# Fitting a minibinder to a Serratia tail fiber assembly protein

This site on the Serratia tail fiber assembly protein posed a problem of mixed chemistry. Most of it lay in loops, where nonpolar side chains sat among backbone groups and charged residues. A binder had to cover the oily patches without leaving polar groups stranded from both water and hydrogen-bonding partners. All structures and binding effects described here were predicted by computation, and none was measured.

Target sequence: MRMNSFTRYTPKEPAFGAPALYLQDEKGRDWYAMQAKFTKKFKLAILPDTGVIRSITQDISALFPEGLTVVDIDILPEGCNISGDWVYSNGSIKKDAAADARAAIAQKAALMNQASNQILVLTDAVDLGMASEEDKIALEAWRTYRVLLSRVDTAAAPVIDWPEAP

Starting binder sequence: SVEEFFEELIKELREKGRPGFLERIEEAIDRFPLSPKVREKLRELLEEFKEKAREKKKSSVKSPLFQRVLVQTMRVIVEEEEAQ

Modelled complex:
Amino acid sequence: MRMNSFTRYTPKEPAFGAPALYLQDEKGRDWYAMQAKFTKKFKLAILPDTGVIRSITQDISALFPEGLTVVDIDILPEGCNISGDWVYSNGSIKKDAAADARAAIAQKAALMNQASNQILVLTDAVDLGMASEEDKIALEAWRTYRVLLSRVDTAAAPVIDWPEAP
Amino acid sequence: SVEEFFEELIKELREKGRPGFLERIEEAIDRFPLSPKVREKLRELLEEFKEKAREKKKSSVKSPLFQRVLVQTMRVIVEEEEAQ
Repeated sequence: MRMNSFTRYTPKEPAFGAPALYLQDEKGRDWYAMQAKFTKKFKLAILPDTGVIRSITQDISALFPEGLTVVDIDILPEGCNISGDWVYSNGSIKKDAAADARAAIAQKAALMNQASNQILVLTDAVDLGMASEEDKIALEAWRTYRVLLSRVDTAAAPVIDWPEAP
Repeated sequence: SVEEFFEELIKELREKGRPGFLERIEEAIDRFPLSPKVREKLRELLEEFKEKAREKKKSSVKSPLFQRVLVQTMRVIVEEEEAQ
């Protein structure tokens, strides 16, 4: 079962009254009325354009799939989750080939920010004449680390040799 | 938090309709640590659903789907207002 690209609407005869929020798919089919048609074990809410899985449930009534597409499937791949790394297409689910690279990009950005914050404080200490010899050694270590980190190729994920922080 | 309130409420309703559901929600709104603004909005929405329930037969209020629609509608509306 599949229902594409849900949007809000007002039914002519609202089954649950006017206070309730209603969704229809791109064919104008009502979400609440069609829930019984999803008979496979797992119900997936996916992004319409990419198929990225945003929600997984066995209970169809737990979904409010505004702006999403809903499909069902009996079997999930091992480790399938809602991290953003898993894509549904044409009855099958695959891990996005770029998922490890996206995780590596996020990790690199976080480590770069941490290094930059350390360098900022140590540079201020040097500029103000307040730096110890230990501070100067640490500054050079953090600068070296940030240079090595900037050269990390995140496309090589998941096999990345991360430089060790000072 | 508002998220914790709705997650607990949804867990209680997963399997089938609950007798006295509207009274249960009213109790939860009163007991759960919510901001005064959120609490007042939830009470307002609950009263709107009670009014519609009085216009329909009591059997519709016991429906598991009706109870989940009520909770999901309240959640969406409150989350949208907090995002403003």

The helical, 84-residue binder initially met the target mainly through helix 4, which ran past target Phe16, Ala20, Leu21, Tyr32 and Phe64. Helix 3 lay against target Pro19 and Ala20. Each trial made one or more swaps in the best binder so far, called the incumbent.

## Trial 1

When p.Val69Leu and p.Ile77Phe were made in the starting binder, predicted binding went down. Binder Val69 had rested against target Phe16 and Tyr32, and leucine also reached Ala20 and Tyr22. Binder Phe77 leaned on target Leu21, which isoleucine had only grazed.

Elsewhere, binder Arg14 gained a salt bridge to target Asp59, and binder Ser60 met target Phe16. However, binder Arg68 lost its bonds to target Asp59 and Ser61, and binder Leu65 left target Phe16. The added bulk may have shifted helix 4. The starting design remained the incumbent.

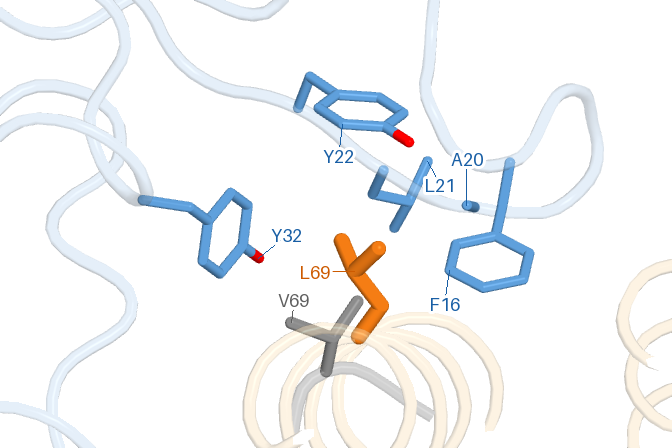
Binder p.Val69Leu is shown near target Phe16, Ala20, Leu21, Tyr22 and Tyr32, with the old side chain gray, the new one orange and target residues blue. Each close-up shows one of several predicted models, with close polar atoms joined by dashes; the text follows the consensus of the predictions, so the two can differ.

## Trial 2

With p.Phe66Ile and p.Val76Gln introduced, the computed verdict was severe impairment. No reliable binding arrangement emerged. Binder Phe66 had lain against target Phe16, and binder Val76 against target Leu21 and Phe64. Losing an aromatic partner or putting an amide between oily side chains could each have been costly. Both swaps were discarded.

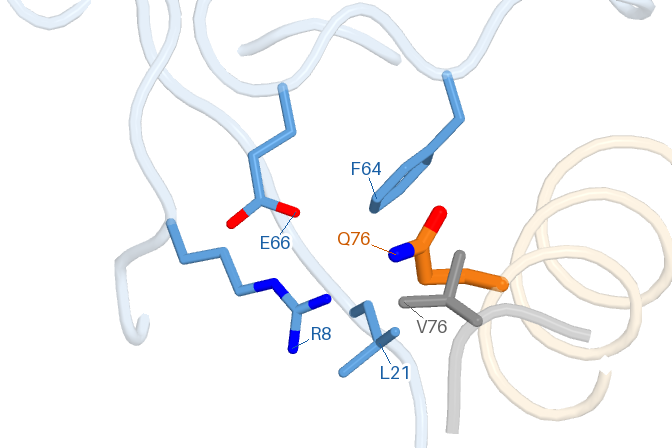
Binder p.Val76Gln is shown with target Arg8, Leu21, Phe64 and Glu66.

## Trial 3

On adopting p.Ile10Lys and p.Lys52Thr, the binder was predicted to hold the target more tightly. Position 10, in helix 1, had no lasting target contact with either side chain. In helix 3, Lys52 had also lacked one, whereas threonine brushed target Phe16, Gly17 and Pro19. A short, uncharged residue may have suited that loop better, but such light contact explained little, and neither swap was tested alone. Both entered the incumbent.

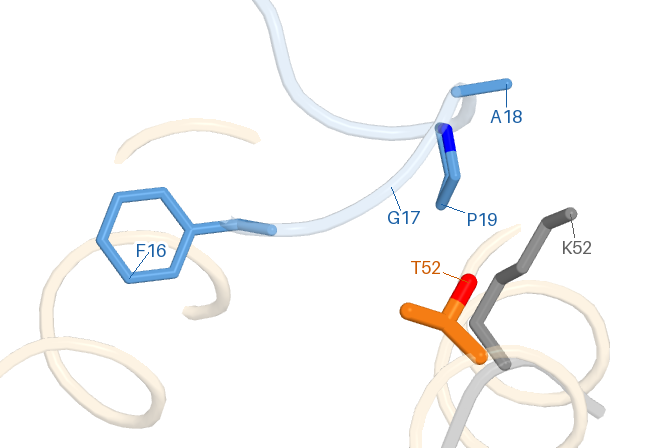
Binder p.Lys52Thr is shown beside target Phe16, Gly17, Ala18 and Pro19.

## Trial 4

When p.Phe66Ser and p.Val76Ala were introduced, modelled binding was greatly weakened. The complex could not be placed with confidence. Serine removed the ring that had met target Phe16, while alanine offered less carbon surface to target Leu21 and Phe64. Together with trial 2, this suggested that at least one of these positions needed substantial nonpolar bulk. The incumbent stood.

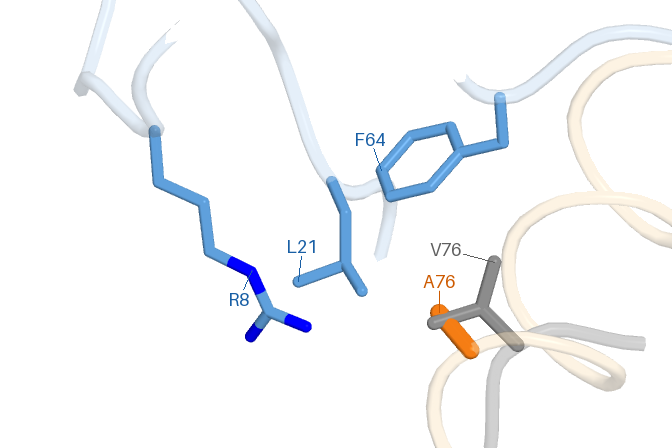
Binder p.Val76Ala is shown with target Arg8, Leu21 and Phe64.

## Trial 5

Making p.Gln72Met sent predicted binding up. In the incumbent, this helix 4 glutamine had rested on target Phe64, without the hydrogen bonds to the target backbone at Ser61 and Ala62 seen at the start. Methionine touched both Phe64 and Ala62. Binder Ile77 also settled onto target Leu21, while binder Leu45 left target Pro19.

A flexible, nonpolar chain probably suited this patch better than an amide that paid to shed water and gained no steady bond in return. As the only swap, it earned the credit and was carried forward.

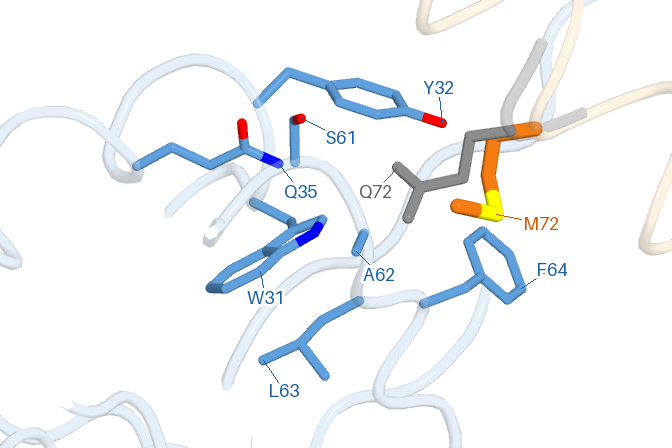
Binder p.Gln72Met is shown among target Trp31, Tyr32, Gln35, Ser61, Ala62, Leu63 and Phe64.

## Trial 6

For p.Leu65Gln with p.Met72Leu, the predicted verdict was improvement. Binder Gln65 stayed against target Phe16, as leucine had. Binder Leu72 kept the contact with target Phe64 but gave up Ala62. Leucine has less flexibility to lose on binding than methionine, and glutamine can touch a ring while keeping its amide in water. Either might have helped, though the contacts did not account for the gain. Both swaps were kept.

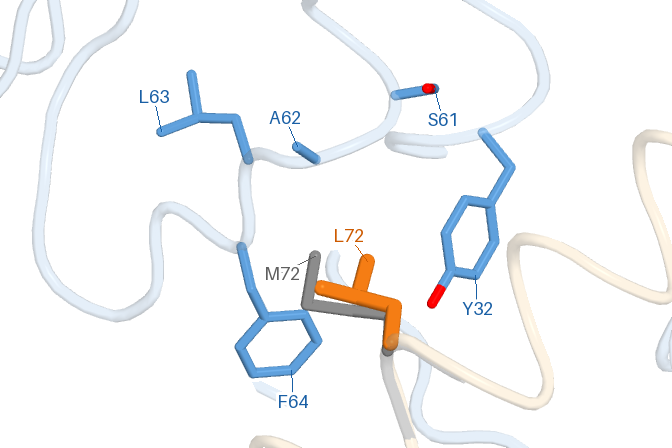
Binder p.Met72Leu is shown with target Tyr32, Ser61, Ala62, Leu63 and Phe64.

## Trial 7

With p.Arg31Ser adopted, the target was expected to be held about equally tightly. Neither side chain at this helix 2 position engaged the target consistently, so the lost charge apparently mattered little. The incumbent retained Arg31.

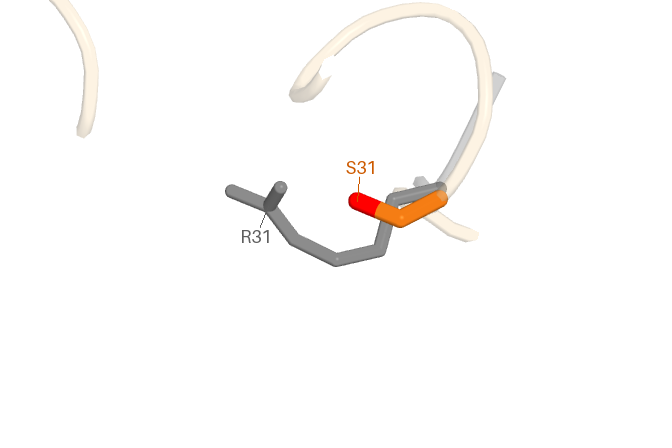
Binder p.Arg31Ser is shown, with no target residue near enough to draw.

## Trial 8

Introducing p.Leu45Ala and p.Phe49Leu sharply weakened predicted binding. Binder Phe49 had covered target Pro19 and Ala20, but the binder now sat differently, and Leu49 found no regular partner. Position 45 had none before or after. Shrinking two side chains a turn apart may have undermined how helix 3 supported the interface. Neither swap was kept.

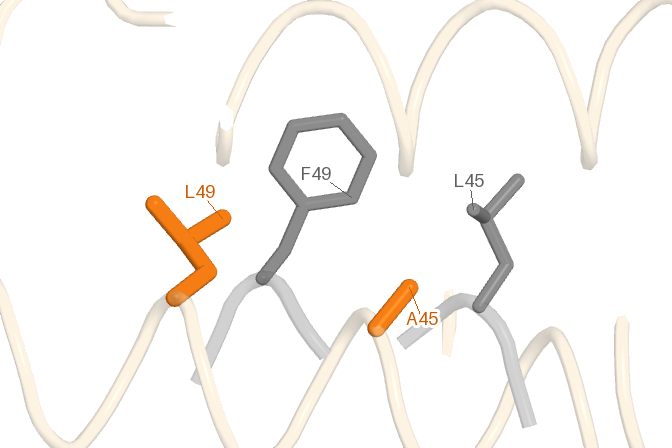
Binder p.Phe49Leu and p.Leu45Ala are shown with the incumbent superimposed on the variant's model and no target residue near enough to draw.

## Trial 9

When p.Glu4Gly and p.Lys41Arg were made, computed binding essentially stayed put. These positions, in helices 1 and 3, stayed clear of lasting target contact. Glycine's low helix propensity may have mattered little so near the chain's start, and arginine preserved lysine's charge. The incumbent was unchanged.

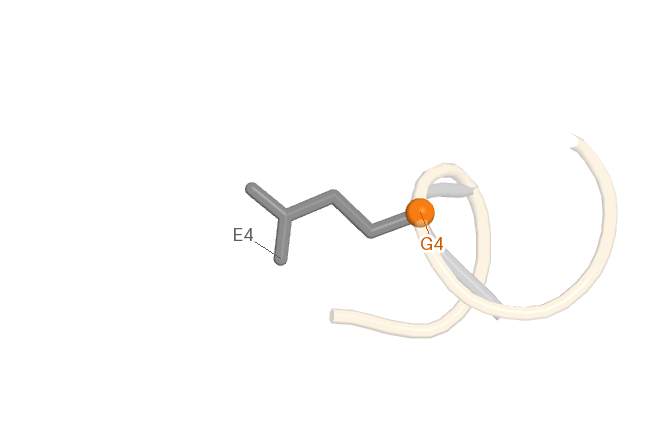
Binder p.Glu4Gly is shown, with no target residue within drawing range.

## Trial 10

The modelled verdict on p.Ile25Ala with p.Thr73Asn was impairment. Binder Thr73 had nestled against target Ala20 and Leu21 and hydrogen-bonded to the Leu21 backbone. Asparagine kept its hold on Leu21 and added a hydrogen bond to target Tyr32, but lost Ala20. Binder Phe49 and Ile77 left target Pro19 and Leu21 respectively, while binder Arg68 and Leu72 met target Ser61 and Leu63.

Threonine's methyl group may have been worth more than the extra bond. Position 25 in helix 2 had no persistent target contact, but shrinking it could have loosened the fold. Both swaps were dropped.

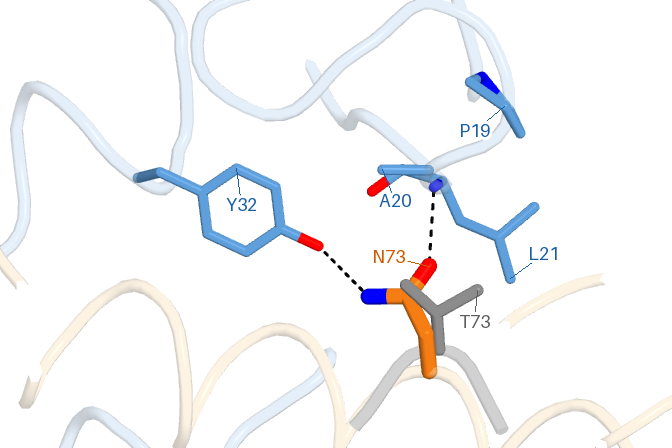
Binder p.Thr73Asn is shown with target Pro19, Ala20, Leu21 and Tyr32.

## Trial 11

With p.Phe49Arg and p.Glu80Leu adopted, the target was predicted to be held far more weakly. The model gave no dependable placement. Arginine put a charge where a ring had covered target Pro19 and Ala20. Leucine removed binder Glu80's unfavorable proximity to target Glu66, but also its salt bridge to target Arg8. Either swap could have caused the loss, and the incumbent stood.

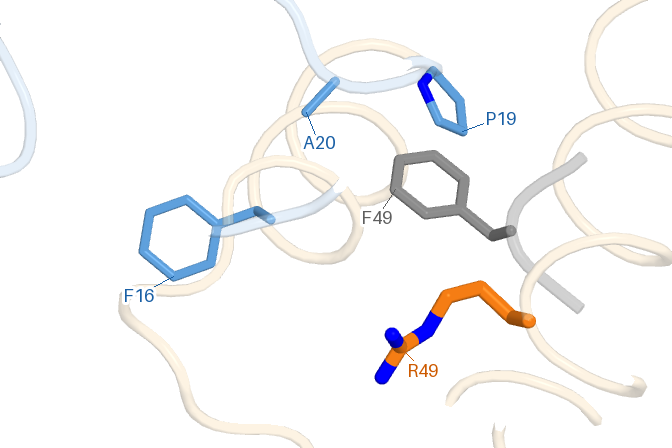
Binder p.Phe49Arg is shown near target Phe16, Pro19 and Ala20, with the variant superimposed on the incumbent's position.

## Trial 12

When p.Glu3Leu and p.Phe49Met went into the incumbent, predicted binding was weakened. Position 3 in helix 1 remained out of steady contact. Binder Met49 met target Phe16 instead of Pro19 and Ala20. Binder Leu45, Thr52 and Lys56 gained contact with target Pro19, Phe16 and Ala15 respectively, while binder Ile77 left target Leu21. The rearrangement hinted that a flexible chain could not replace a flat ring against proline. Neither swap advanced.

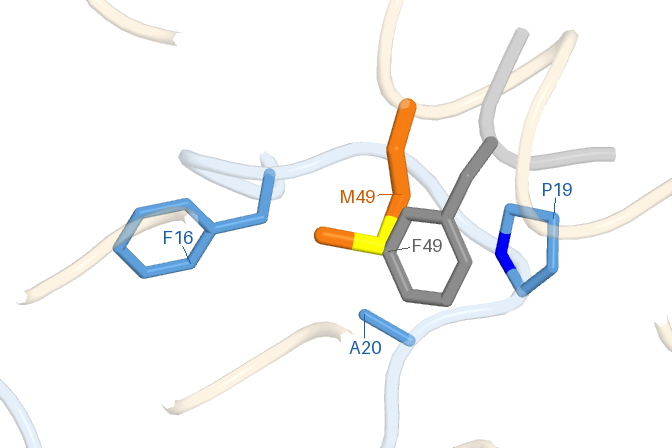
Binder p.Phe49Met is shown beside target Phe16, Pro19 and Ala20.

## Trial 13

After p.Glu81Ala was made, expected binding stayed about where it was. Although next to the salt-bridging binder Glu80, this position had no stable target partner as either residue, which probably explained the indifference. Glu81 was retained.

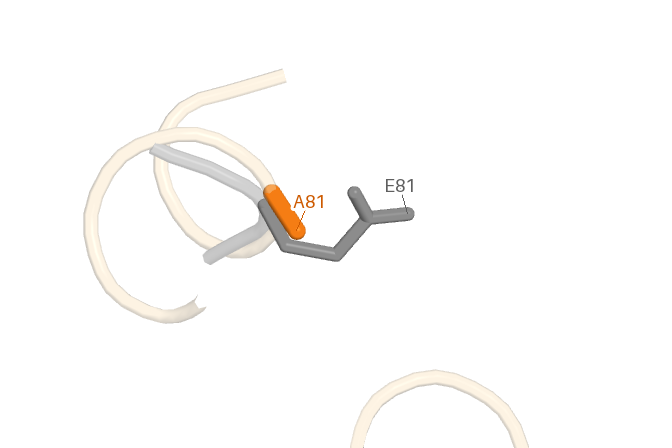
Binder p.Glu81Ala is shown, with no target residue close enough to appear.

## Trial 14

With p.Phe49Leu and p.Leu72Ile introduced, the computed verdict was impairment. Binder Leu49 touched target Pro19 but not Ala20, and binder Ile72 still met target Phe64. Binder Leu45 joined in at target Pro19, while binder Ile77 slipped off target Leu21. Leu45 may have partly covered for the missing ring, as it could not in trial 8. Isoleucine's branching near the backbone might also have cost something. The incumbent stayed.

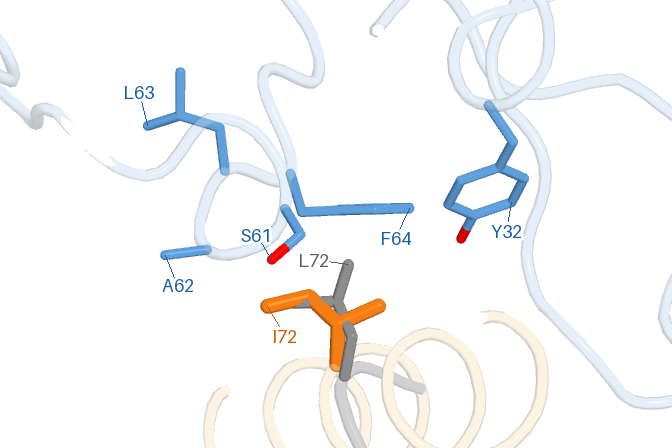
Binder p.Leu72Ile is shown with target Tyr32, Ser61, Ala62, Leu63 and Phe64.

## Trial 15

On adopting p.Phe66Tyr and p.Thr73Gln, the binder was predicted to hold the target much more weakly. Binder Tyr66 only skimmed target Phe16. Binder Gln73 preserved threonine's contacts and added a hydrogen bond to target Tyr32, yet binder Val76 and Ile77 both lost target Leu21. The added hydroxyl or the longer amide may have displaced helix 4. As in trial 10, a bond to target Tyr32 came with poorer nonpolar coverage. Both swaps were set aside.

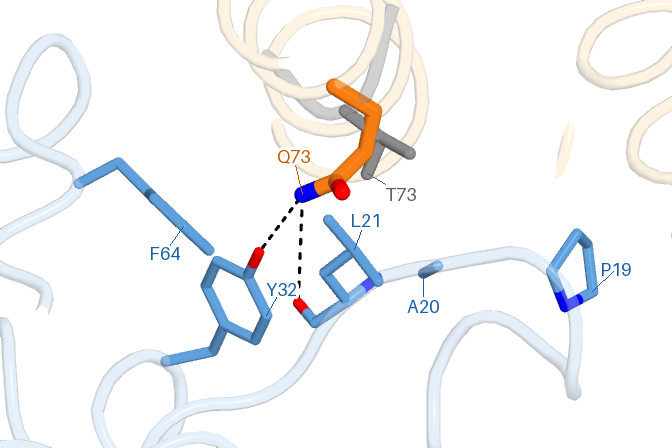
Binder p.Thr73Gln is shown among target Pro19, Ala20, Leu21, Tyr32 and Phe64.

## Trial 16

When p.Gln65Trp and p.Val69Phe were introduced, modelled binding was severely weakened. No trustworthy complex resulted. Both binder positions had touched target Phe16, and Val69 had also met target Tyr32. Two large rings a turn apart probably overcrowded this region, consistent with trial 1, although neither was tested alone. The incumbent was retained.

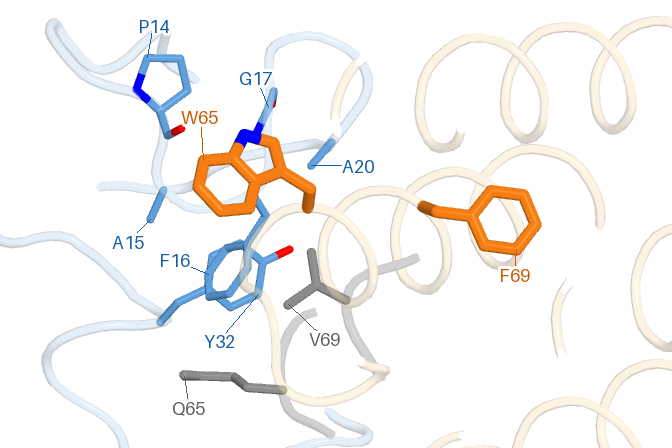
Binder p.Val69Phe and p.Gln65Trp are shown near target Pro14, Ala15, Phe16, Gly17, Ala20 and Tyr32, with the variant superimposed on the incumbent's position.

## The best design

The overall best was the design from trial 6, carrying p.Ile10Lys, p.Lys52Thr, p.Leu65Gln and p.Gln72Leu. It was predicted to bind far better than the start, with a confidently modelled interface.

Final binder sequence: SVEEFFEELKKELREKGRPGFLERIEEAIDRFPLSPKVREKLRELLEEFKETAREKKKSSVKSPQFQRVLVLTMRVIVEEEEAQ

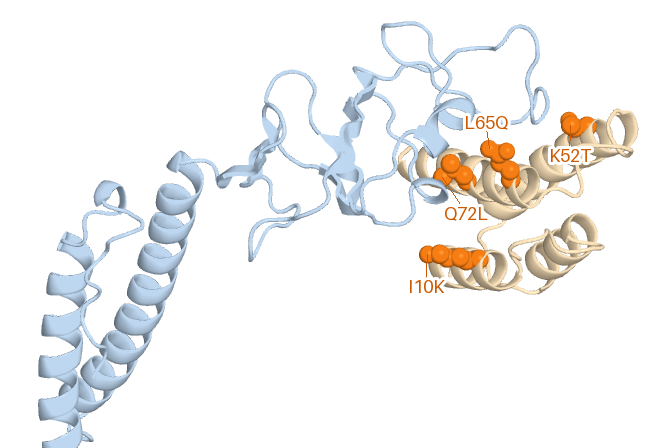
The whole final complex is shown with the target pale blue, the binder pale orange and side chains that differ from the start as orange spheres.

## What the target wanted from a binder

The predictions favored a closely fitted, mostly nonpolar face on binder helix 4. Phe66 and a compact Val69 lay against target Phe16, with glutamine acceptable at binder position 65. Position 72 preferred leucine or methionine to glutamine beside target Phe64. Binder Val76 spanned target Leu21 and Phe64, and binder Ile77 added cover at Leu21. On helix 3, the favored residue over target Pro19 and Ala20 was the aromatic Phe49, with binder Glu48 also against Pro19.

Polar contacts completed the fit. Binder Thr73 combined a small nonpolar surface with a hydrogen bond to the target Leu21 backbone, binder Lys56 bonded to the target Pro14 backbone, and binder Glu80 paired with target Arg8.

The predictions argued against replacing Phe49 or Phe66, enlarging Val69, shrinking Val76 or making it polar, and exchanging Thr73 for an amide. Those warnings all came from paired swaps, so each position's share remained uncertain. Swaps at binder positions 4, 31, 41 and 81, away from steady target contact, made little predicted difference.